# Shaping a minibinder against the cobalt transporter ApaG

The surface covered by the binder on ApaG, a cobalt transporter from Thermoprotei, had three parts. Near the N terminus ran a strand in which polar and hydrophobic side chains alternated. Further strands formed a largely hydrophobic face, and loops and helical turns supplied a rim of mixed chemistry.

Target sequence: MRDVKPQIREIEMEIKAYHYTPGPLGLRWLEGIKKGIIMAAKCRKCGNIFIPPKIYCPKCFSEVEDLVELREKPYLASYTIIYRDFNGERLSTPVIVGLVRFKGVDGGLIHYIEGPVEKLAIGASLEPVFRSERRGSITDIEHFRLV

Starting minibinder, 79 residues: GRVRIRIAQWRDEDGRVIRVDVSIEVPSDDPEVRLMAADAAIEELIEEYRDSPLVVQALLEVRREFAANGTGEASVEAN

Folding the sequences together gives this model.
């Protein structure tokens, strides 16, 4: 196999996530996840509902302070299937990565999907499966499961 | 402090991405600060790279590794 030179990008980001990302908003969002509750941001000015939360509404750029609980099951908006690990060895169970969206909500969460590959379909209903030991991180959602 | 991320992408002759390596360094000793900073950085990059499935895979693997081990490196290859 011929050597191929990689395209490399080196990135530095200010570490202000716990002070900047939410102040109160993002901390509240992650505390919700720790409690098994997925919330979306809601813009008071234009009514836009979006996930993950940001301090400015992506539609109207107003400052966002509100979160609302998402009570309906999410759905699978797109996916890809991984059959081999990084060493090239065949996985005994394929890994599924999907875009998880919520009805009426801008954006989504990209996360692992669990379930039989034959049940994968765009629009399939999902439910979150949370870890029993939680840290206040998006990884407190272990995966989304096909229902 | 500053989170440092390195993303390396290898492409085949047809321009398809066939391998992605991602590493992340967080300069804090506080485990909660490290996890929050890593989560925030990775989420921003997932959104930026949402149209690049293999890069997204690598970022999700790094997110999982960092949550489990407090350090994060991942290498992903296409089938």
């Amino acid at each position: 196999m011929r050597d191929v030179k990689p395209q490399i990008r080196e990135i530095e980001m200010e570490i202000k996530a716990y002070h900047y990302t939410p102040g109160p908003l993002g901390l509240r969002w992650l505390e919700g996840i720790k409690k098994g509750i997925i919330m979306a941001a809601k813009c008071r000015k234009c009514g836009n509902i979006f996930i993950p939360p940001k301090i400015y509404c992506p539609k109207c750029f107003s400052e966002v302070e509100d979160l609302v609980e998402l009570r309906e099951k999410p759905y699978l908006a797109s996916y890809t299937i991984i059959y081999r690990d990084f060493n090239g060895e065949r996985l005994s169970t394929p890994v599924i990565v999907g875009l998880v969206r919520f009805k009426g909500v801008d954006g989504g969460l990209i996360h692992y999907i669990e379930g039989p590959v034959e049940k994968l379909a765009i629009g399939a209903s999902l439910e979150p499966v949370f870890r029993s030991e939680r840290r206040g991180s998006i990884t407190d959602i272990e995966h989304f499961r096909l229902v | 402090g500053r989170v440092r991320i390195r993303i390396a992408q290898w492409r085949d002759e047809d321009g398809r991405v066939i391998r992605v390596d991602v590493s992340i360094e967080v300069p804090s000793d506080d485990p909660e600060v490290r996890l929050m900073a890593a989560d925030a950085a990775i989420e921003e990059l997932i959104e930026e790279y949402r149209d690049s499935p293999l890069v997204v895979q690598a970022l999700l693997e790094v997110r999982r590794e960092f949550a489990a081990n407090g350090t994060g490196e991942a290498s992903v290859e296409a089938n």

Every structure and binding outcome here was predicted by computer, and none was measured. A script chose the swaps, and each mutant was built on and compared with the current lead, the best design up to that point. The first lead was the starting design, which could not be placed reliably on ApaG. Residues belong to the binder unless marked as the target's.

## p.Trp10Met

The swap p.Trp10Met was predicted to weaken binding and was dropped. It replaced a broad aromatic ring in strand 1 with a slimmer, flexible side chain. Neither design had a dependable position on the target, so no contact could explain the difference.

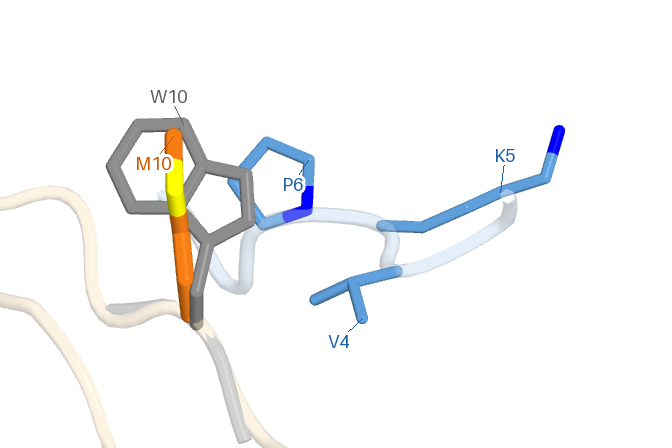
The swap p.Trp10Met beside target Val4, Lys5 and Pro6, with the old side chain in gray, the new one in orange and target residues in blue. Here and below, any dashes link polar atoms that lie close in one sampled model; a bond that most other predictions lack is treated as absent in the text.

## p.Ile24Leu + p.Glu48Ala + p.Arg63Val + p.Arg64Tyr

Together, p.Ile24Leu + p.Glu48Ala + p.Arg63Val + p.Arg64Tyr made a better predicted binder, which became the current lead. A credible complex now emerged. In helix 2, Tyr64 lay against target Ile82, Val95, Val97 and Tyr112, while Val63 met target Ile110. Leu24 in strand 2 and Ala48 in helix 1 had no consistent partners on ApaG. An aromatic ring plausibly suited that hydrophobic patch better than a charged arginine, although no single swap could be credited.

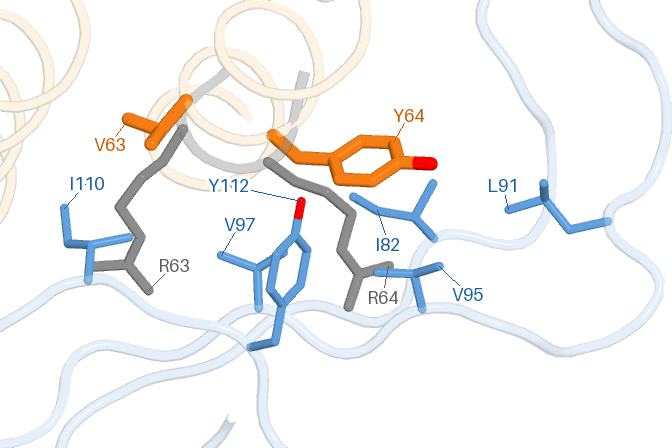
The swaps p.Arg64Tyr and p.Arg63Val among target Ile82, Val95, Val97, Ile110 and Tyr112, with the old binder superimposed on the new pose.

## p.Val3Leu

With p.Val3Leu, predicted binding stayed about the same, and valine was retained. Both residues hydrogen-bonded from the backbone of strand 1 to the backbone of target Met13, and both contacted target Ile15. The longer leucine also leaned on Met13, but Ile5 lost its contact there, suggesting that packing had merely been redistributed.

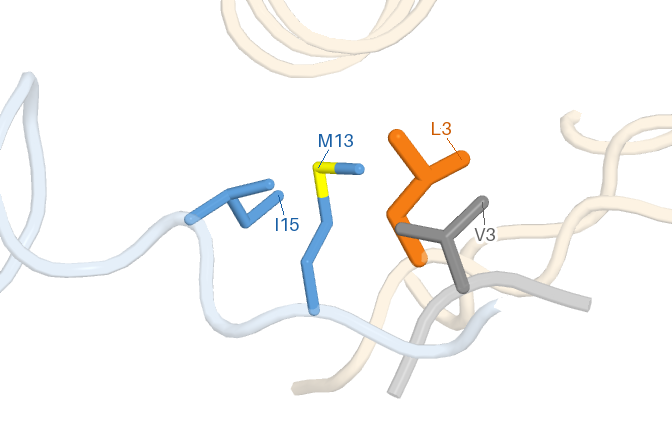
The swap p.Val3Leu next to target Met13 and Ile15.

## p.Glu32Asp

The swap p.Glu32Asp was predicted to strengthen binding and was carried forward. In helix 1, glutamate had formed a salt bridge with target Arg135 and a hydrogen bond to target Ser137. Aspartate lacked the bridge in this model, but it kept the hydrogen bond, added one to the backbone of target Ile138, and nestled against target Leu30 and Ser137. Nearby, Met36 gained contact with target Trp29 and Pro53. The shorter acid may have let this end of the helix sit more snugly against the rim.

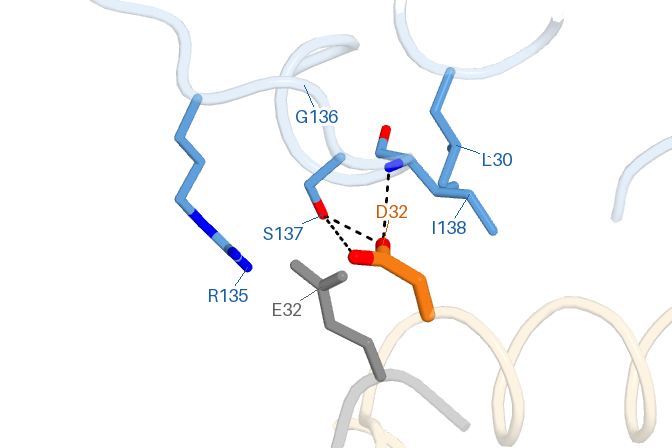
The swap p.Glu32Asp with target Leu30, Arg135, Ser137 and Ile138.

## p.Ile7Glu

The p.Ile7Glu mutant was a far poorer predicted binder and was discarded. Ile7 in strand 1 had paired its backbone with that of target Arg9, whereas the mutant could no longer be positioned with confidence. Glutamate offered the same backbone groups, so that bond alone did not explain the loss. Trading a hydrophobic, strand-favoring residue for a charged one may have unsettled the strand.

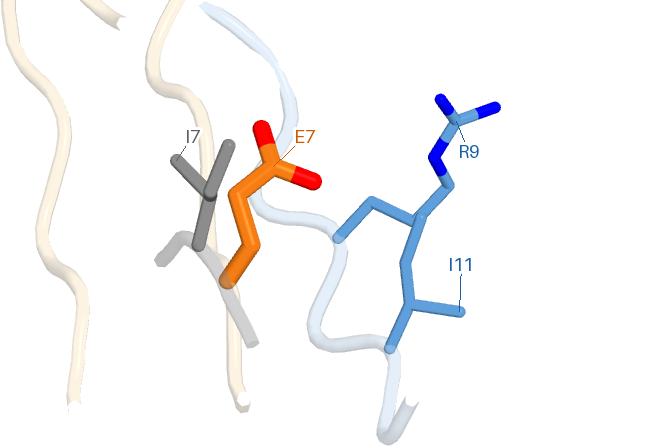
The swap p.Ile7Glu near target Arg9 and Ile11.

## p.Val56Ile

Introducing p.Val56Ile weakened predicted binding, so the current lead stood. Either side chain at this helix 2 position only grazed target Ser78, and the extra methylene found no new partner. Elsewhere, Ile5 lost contact with target Met13, but these small changes offered no clear explanation.

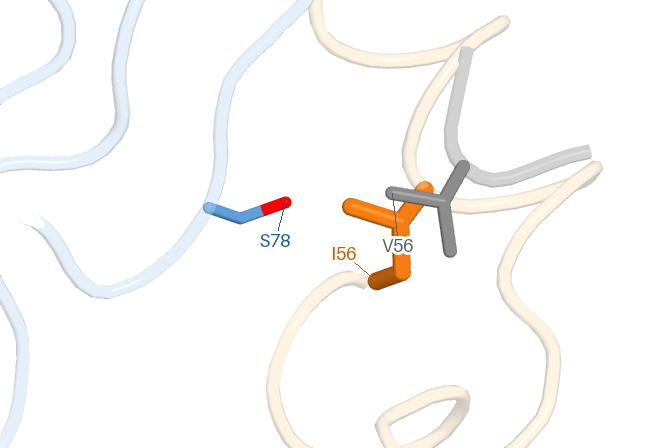
The swap p.Val56Ile beside target Ser78.

## p.Val63Arg + p.Ala68Glu

The pair p.Val63Arg + p.Ala68Glu was predicted to strengthen binding greatly, and both helix 2 swaps entered the current lead. The restored Arg63 rested on target Ile110, as valine had, and also hydrogen-bonded to its backbone. Alanine at 68 had made no lasting contact, but glutamate lay against target Tyr112 and formed a hydrogen bond with it. Leu60 meanwhile lost touch with target Ile110. Long side chains with polar tips probably helped by combining packing with hydrogen bonding, though their separate shares were unknown.

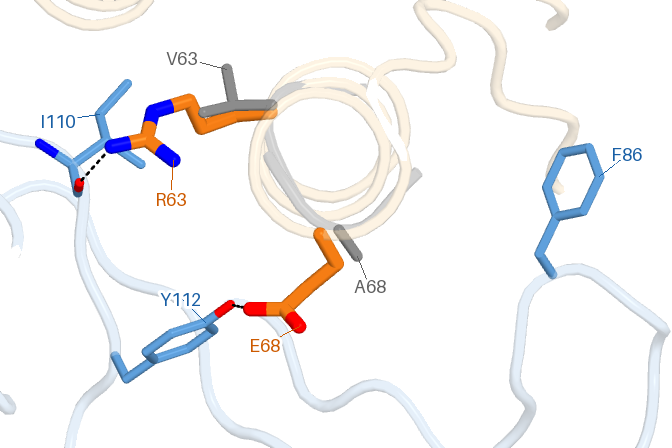
The swaps p.Val63Arg and p.Ala68Glu with target Phe86, Ile110 and Tyr112.

## p.Tyr64Arg + p.Glu65Gln

Combining p.Tyr64Arg + p.Glu65Gln gave a much poorer predicted binder, and neither swap was kept. In helix 2, Tyr64 had covered target Ile82, Val95, Val97 and Tyr112, and Glu65 had touched target Phe86. The mutant yielded no trustworthy complex. Returning a charge to the hydrophobic patch was the likeliest cause, consistent with the starting design, but a contribution from Gln65 could not be excluded.

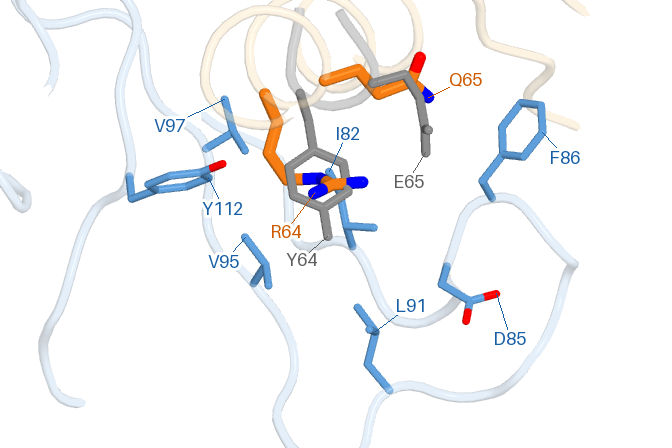
The swaps p.Tyr64Arg and p.Glu65Gln, overlaid on the earlier design's pose, among target Ile82, Phe86, Val95, Val97 and Tyr112.

## p.Thr71Asp

The swap p.Thr71Asp left predicted binding essentially unchanged and was not adopted. Threonine, in a loop, had contacted target Phe86, while the charged aspartate found no regular partner. Trp10 also parted from target Val4, and Tyr64 from target Val97. The loop contact therefore appeared dispensable.

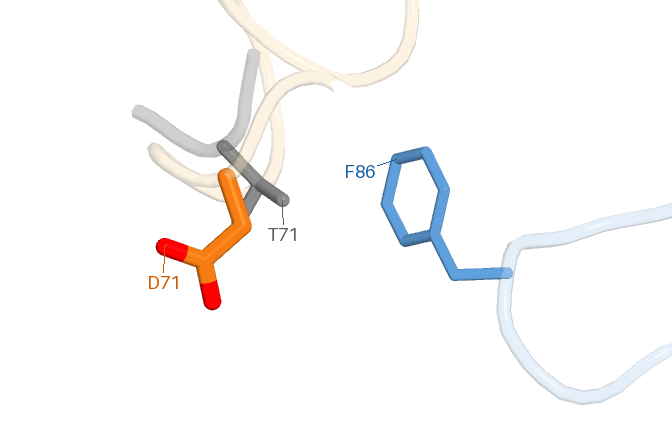
The swap p.Thr71Asp near target Phe86.

## p.Ile46Val

The p.Ile46Val mutant was a better predicted binder and took over as the current lead. Isoleucine in helix 1 had pressed against target Leu99, whereas valine only brushed target Ser78 and Leu99. One turn away, Glu43 gained contact with target Gly108 and Ile110, so removing bulk may have let the helix settle more favorably. The gain came despite some losses, including the hydrogen bond from Arg63 to the backbone of target Ile110.

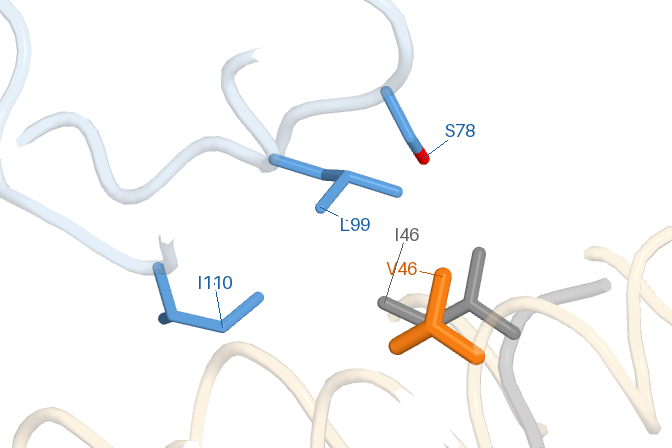
The swap p.Ile46Val with target Ser78, Leu99 and Ile110.

## p.Ala48Glu

After p.Ala48Glu, predicted binding was much as before, and alanine stayed. Alanine at this helix 1 site had not consistently reached the target, while glutamate formed a salt bridge with target Arg9. However, Val3 lost contact with target Ile15, and Ala41 with target Met13. Those losses may have offset the bridge, or the ion pair may have been worth little in competition with water.

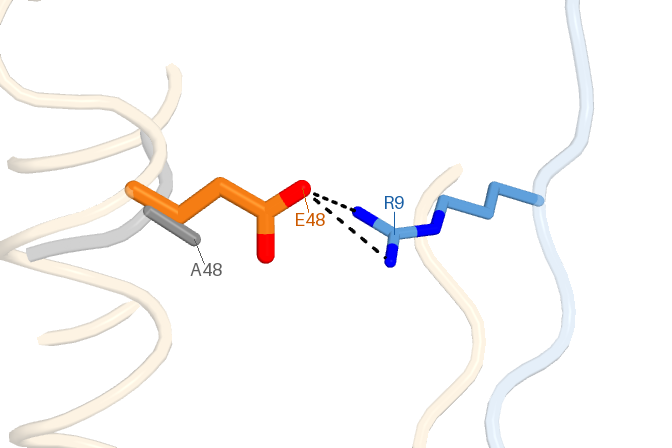
The swap p.Ala48Glu beside target Arg9.

## p.Met36Lys + p.Val56Gln + p.Leu60Gln + p.Glu65Leu

The set p.Met36Lys + p.Val56Gln + p.Leu60Gln + p.Glu65Leu was predicted to weaken binding severely and was rejected. Met36 in helix 1 had sat against target Trp29 and Ile138. In helix 2, Leu60 had covered target Tyr79, Thr80 and Val97, Val56 had skimmed target Ser78, and Glu65 had met target Phe86. No reliable placement survived. Making hydrophobic positions polar probably carried a cost, since polar groups must shed water to be buried, but the swaps could not be judged individually.

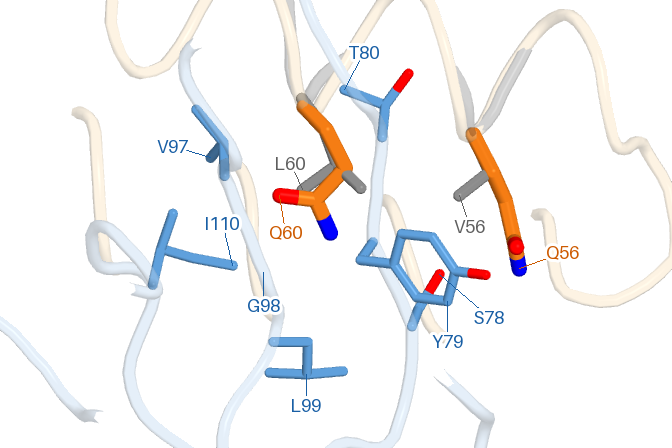
The swaps p.Leu60Gln and p.Val56Gln, overlaid on the earlier design's pose, near target Ser78, Tyr79, Thr80 and Val97.

## p.Val3Ala

The swap p.Val3Ala made no appreciable difference to predicted binding, and the current lead was unchanged. Alanine gave up valine's contact with target Ile15 but preserved the backbone bond to target Met13. With alanine, valine and leucine all faring alike, this strand 1 position seemed to work mainly through its backbone.

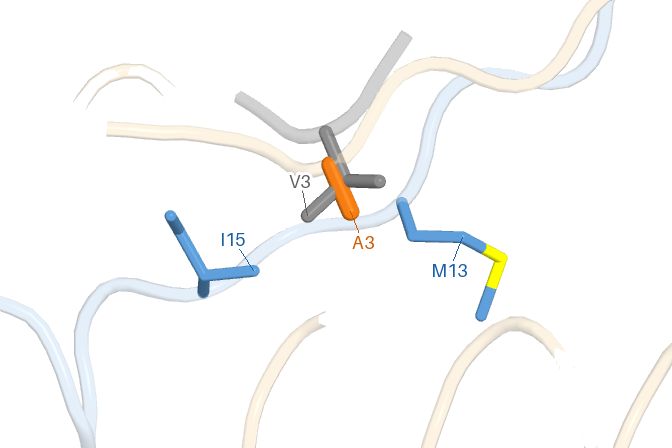
The swap p.Val3Ala next to target Met13 and Ile15.

## p.Arg63Ser

On its own, p.Arg63Ser produced a far poorer predicted binder, so arginine remained. Arginine had reached from helix 2 to lie against target Ile110. Serine scarcely reached that residue, and Asp39 lost contact with it too. Because the current lead already lacked the hydrogen bond from Arg63 to the target backbone, the drop more likely reflected lost packing by arginine's long side chain.

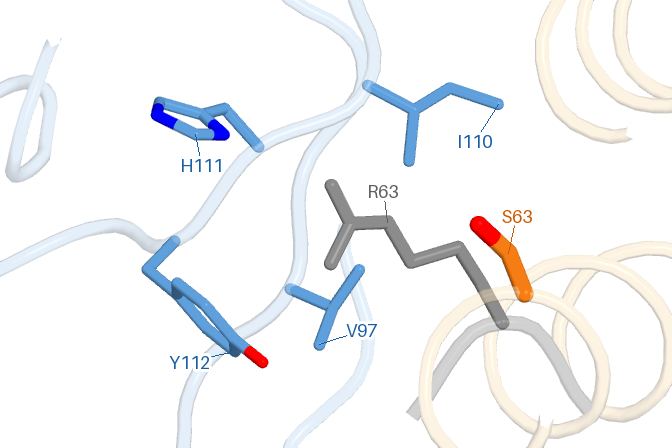
The swap p.Arg63Ser among target Val97, Ile110, His111 and Tyr112.

## p.Ile7Phe + p.Gln9His + p.Tyr49Glu + p.Gln57Leu

With p.Ile7Phe + p.Gln9His + p.Tyr49Glu + p.Gln57Leu, binding was predicted to weaken sharply, and the mutant was set aside. Ile7 and Gln9 had joined strand 1 to the backbone of target Arg9 and Gln7, respectively. From the helices, Tyr49 had lightly touched target Arg9 and Ile11, and Gln57 had grazed target Thr80. The mutant's position on ApaG was uncertain. Disturbed strand pairing would agree with the result for p.Ile7Glu, though any of these swaps could have contributed.

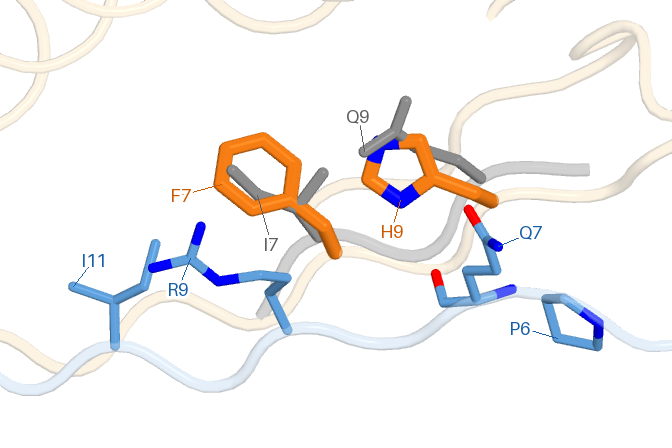
The swaps p.Ile7Phe and p.Gln9His, overlaid on the earlier design's pose, beside target Pro6, Gln7, Arg9 and Ile11.

## p.Ala41Gln

The p.Ala41Gln mutant was about level with the current lead as a predicted binder and was not kept. Both residues contacted target Met13 from helix 1. Elsewhere, Ser28 gained a hydrogen bond to the backbone of target His19, while Asp32 lost a salt bridge to target Arg135 that was present in the current lead's model. The site apparently had room for a longer, flexible side chain without rewarding it.

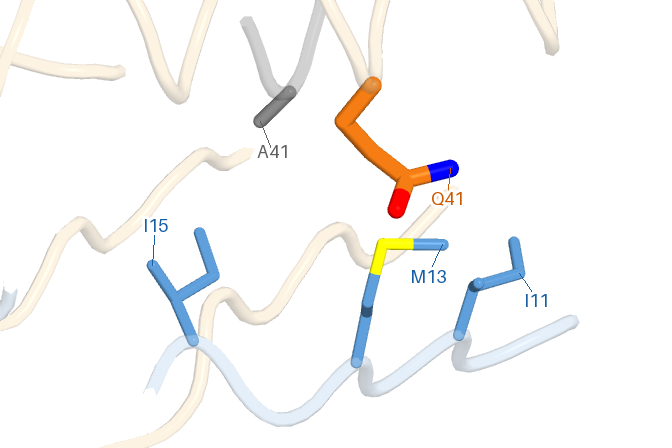
The swap p.Ala41Gln with target Ile11, Met13 and Ile15.

## p.Leu35Met + p.Leu60Lys

The pair p.Leu35Met + p.Leu60Lys made a much poorer predicted binder and went no further. Leu35 in helix 1 had made only glancing contact with target Ile138 and Thr139, whereas Leu60 in helix 2 had rested on target Tyr79, Thr80 and Val97. The mutant had no convincing bound arrangement. A charge at the packed position seemed a likelier cause than the conservative methionine, although Leu60 was never changed alone.

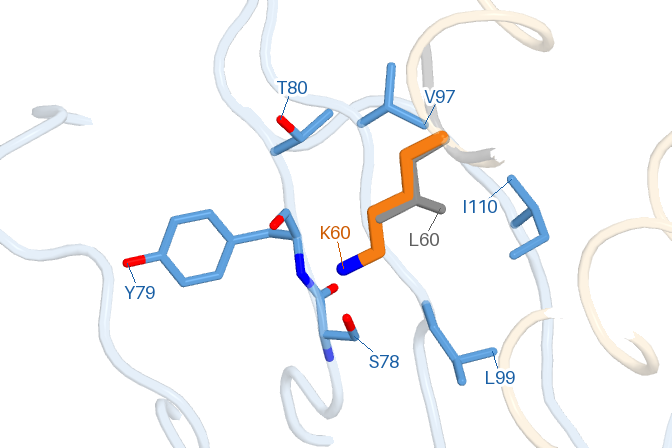
The swap p.Leu60Lys, overlaid on the earlier design's pose, among target Tyr79, Thr80, Val97, Leu99 and Ile110.

## p.Trp10Ile + p.Ala41Trp + p.Glu68Trp + p.Asn69Trp

Together, p.Trp10Ile + p.Ala41Trp + p.Glu68Trp + p.Asn69Trp were predicted to weaken binding, and none was retained. In strand 1, Ile10 kept tryptophan's contact with target Pro6 but not with target Val4. In helix 1, Trp41 lost alanine's contact with target Met13. In helix 2, Trp68 traded the hydrogen bond to target Tyr112 for packing against target Phe86, which position 69 touched both before and after. The binder shifted, and the salt bridges from Arg2 and Arg6 to target Glu12 and Glu10 disappeared. The bulky rings may have forced that movement, but no swap was isolated.

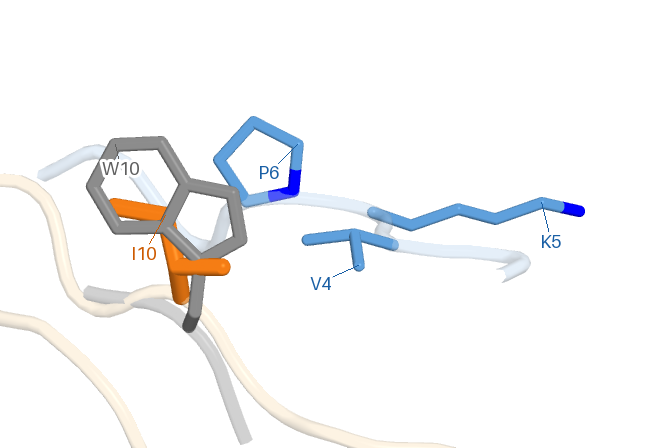
The swap p.Trp10Ile beside target Val4, Lys5 and Pro6.

## p.Val33Ile

The swap p.Val33Ile was predicted to leave binding about where it was, and valine was kept. Valine in helix 1 had lain against target Tyr20, while isoleucine merely skimmed target Thr21. Small contacts came and went elsewhere, suggesting that the exact packing at this part of the rim mattered little.

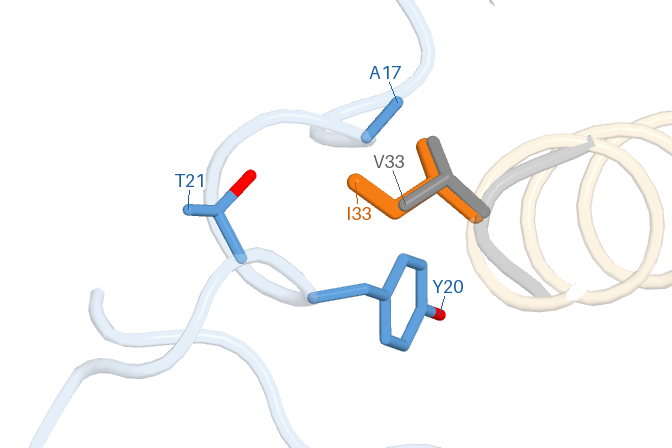
The swap p.Val33Ile near target Ala17, Tyr20 and Thr21.

## The resulting design

The best design was the lead established by p.Ile46Val, a far better predicted binder than the start, with a confidently modelled interface. It carried p.Ile24Leu + p.Glu32Asp + p.Ile46Val + p.Glu48Ala + p.Arg64Tyr + p.Ala68Glu, position 63 having returned to its original arginine.

Final sequence: GRVRIRIAQWRDEDGRVIRVDVSLEVPSDDPDVRLMAADAAIEELVEAYRDSPLVVQALLEVRYEFAENGTGEASVEAN

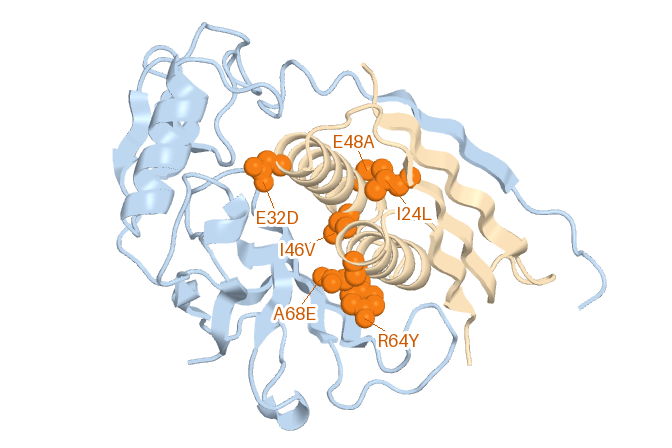
The whole final complex, with the target in pale blue, the binder in pale orange and side chains that differ from the start as orange spheres.

## What ApaG asked of a binder

On the hydrophobic face, the predictions favored a helix 2 with an aromatic Tyr64 over target Ile82, Val95 and Tyr112, and an aliphatic Leu60 against target Tyr79, Thr80 and Val97. Beside them, the long Arg63 covered target Ile110, and Glu68 hydrogen-bonded to target Tyr112. Of these positions, only 63 was tested alone, so support for the others came from combined swaps.

Along the target's N-terminal strand, the favored designs paired the backbones of residues 3, 5, 7 and 9 with target Met13, Ile11, Arg9 and Gln7. They kept a hydrophobic, branched Ile7 and an aromatic Trp10, while Arg2, Arg4 and Arg6 complemented the target's glutamates. In helix 1, the predictions preferred slightly smaller residues at two sites: aspartate at 32, which engaged target Arg135 and Ser137 in the final model, and valine at 46, near target Leu99. Met36 supplied hydrophobic contact with target Trp29 and Ile138.

The predictions disfavored an acid at 7, methionine at 10, isoleucine at 56 and a short serine at 63. They also went against combinations that put polar or charged residues at 36, 60 or 64, or added several tryptophans at once. Single swaps at 3, 33, 41, 48 and 71 changed little, even when one added a salt bridge, so an extra contact did not by itself make a better predicted binder.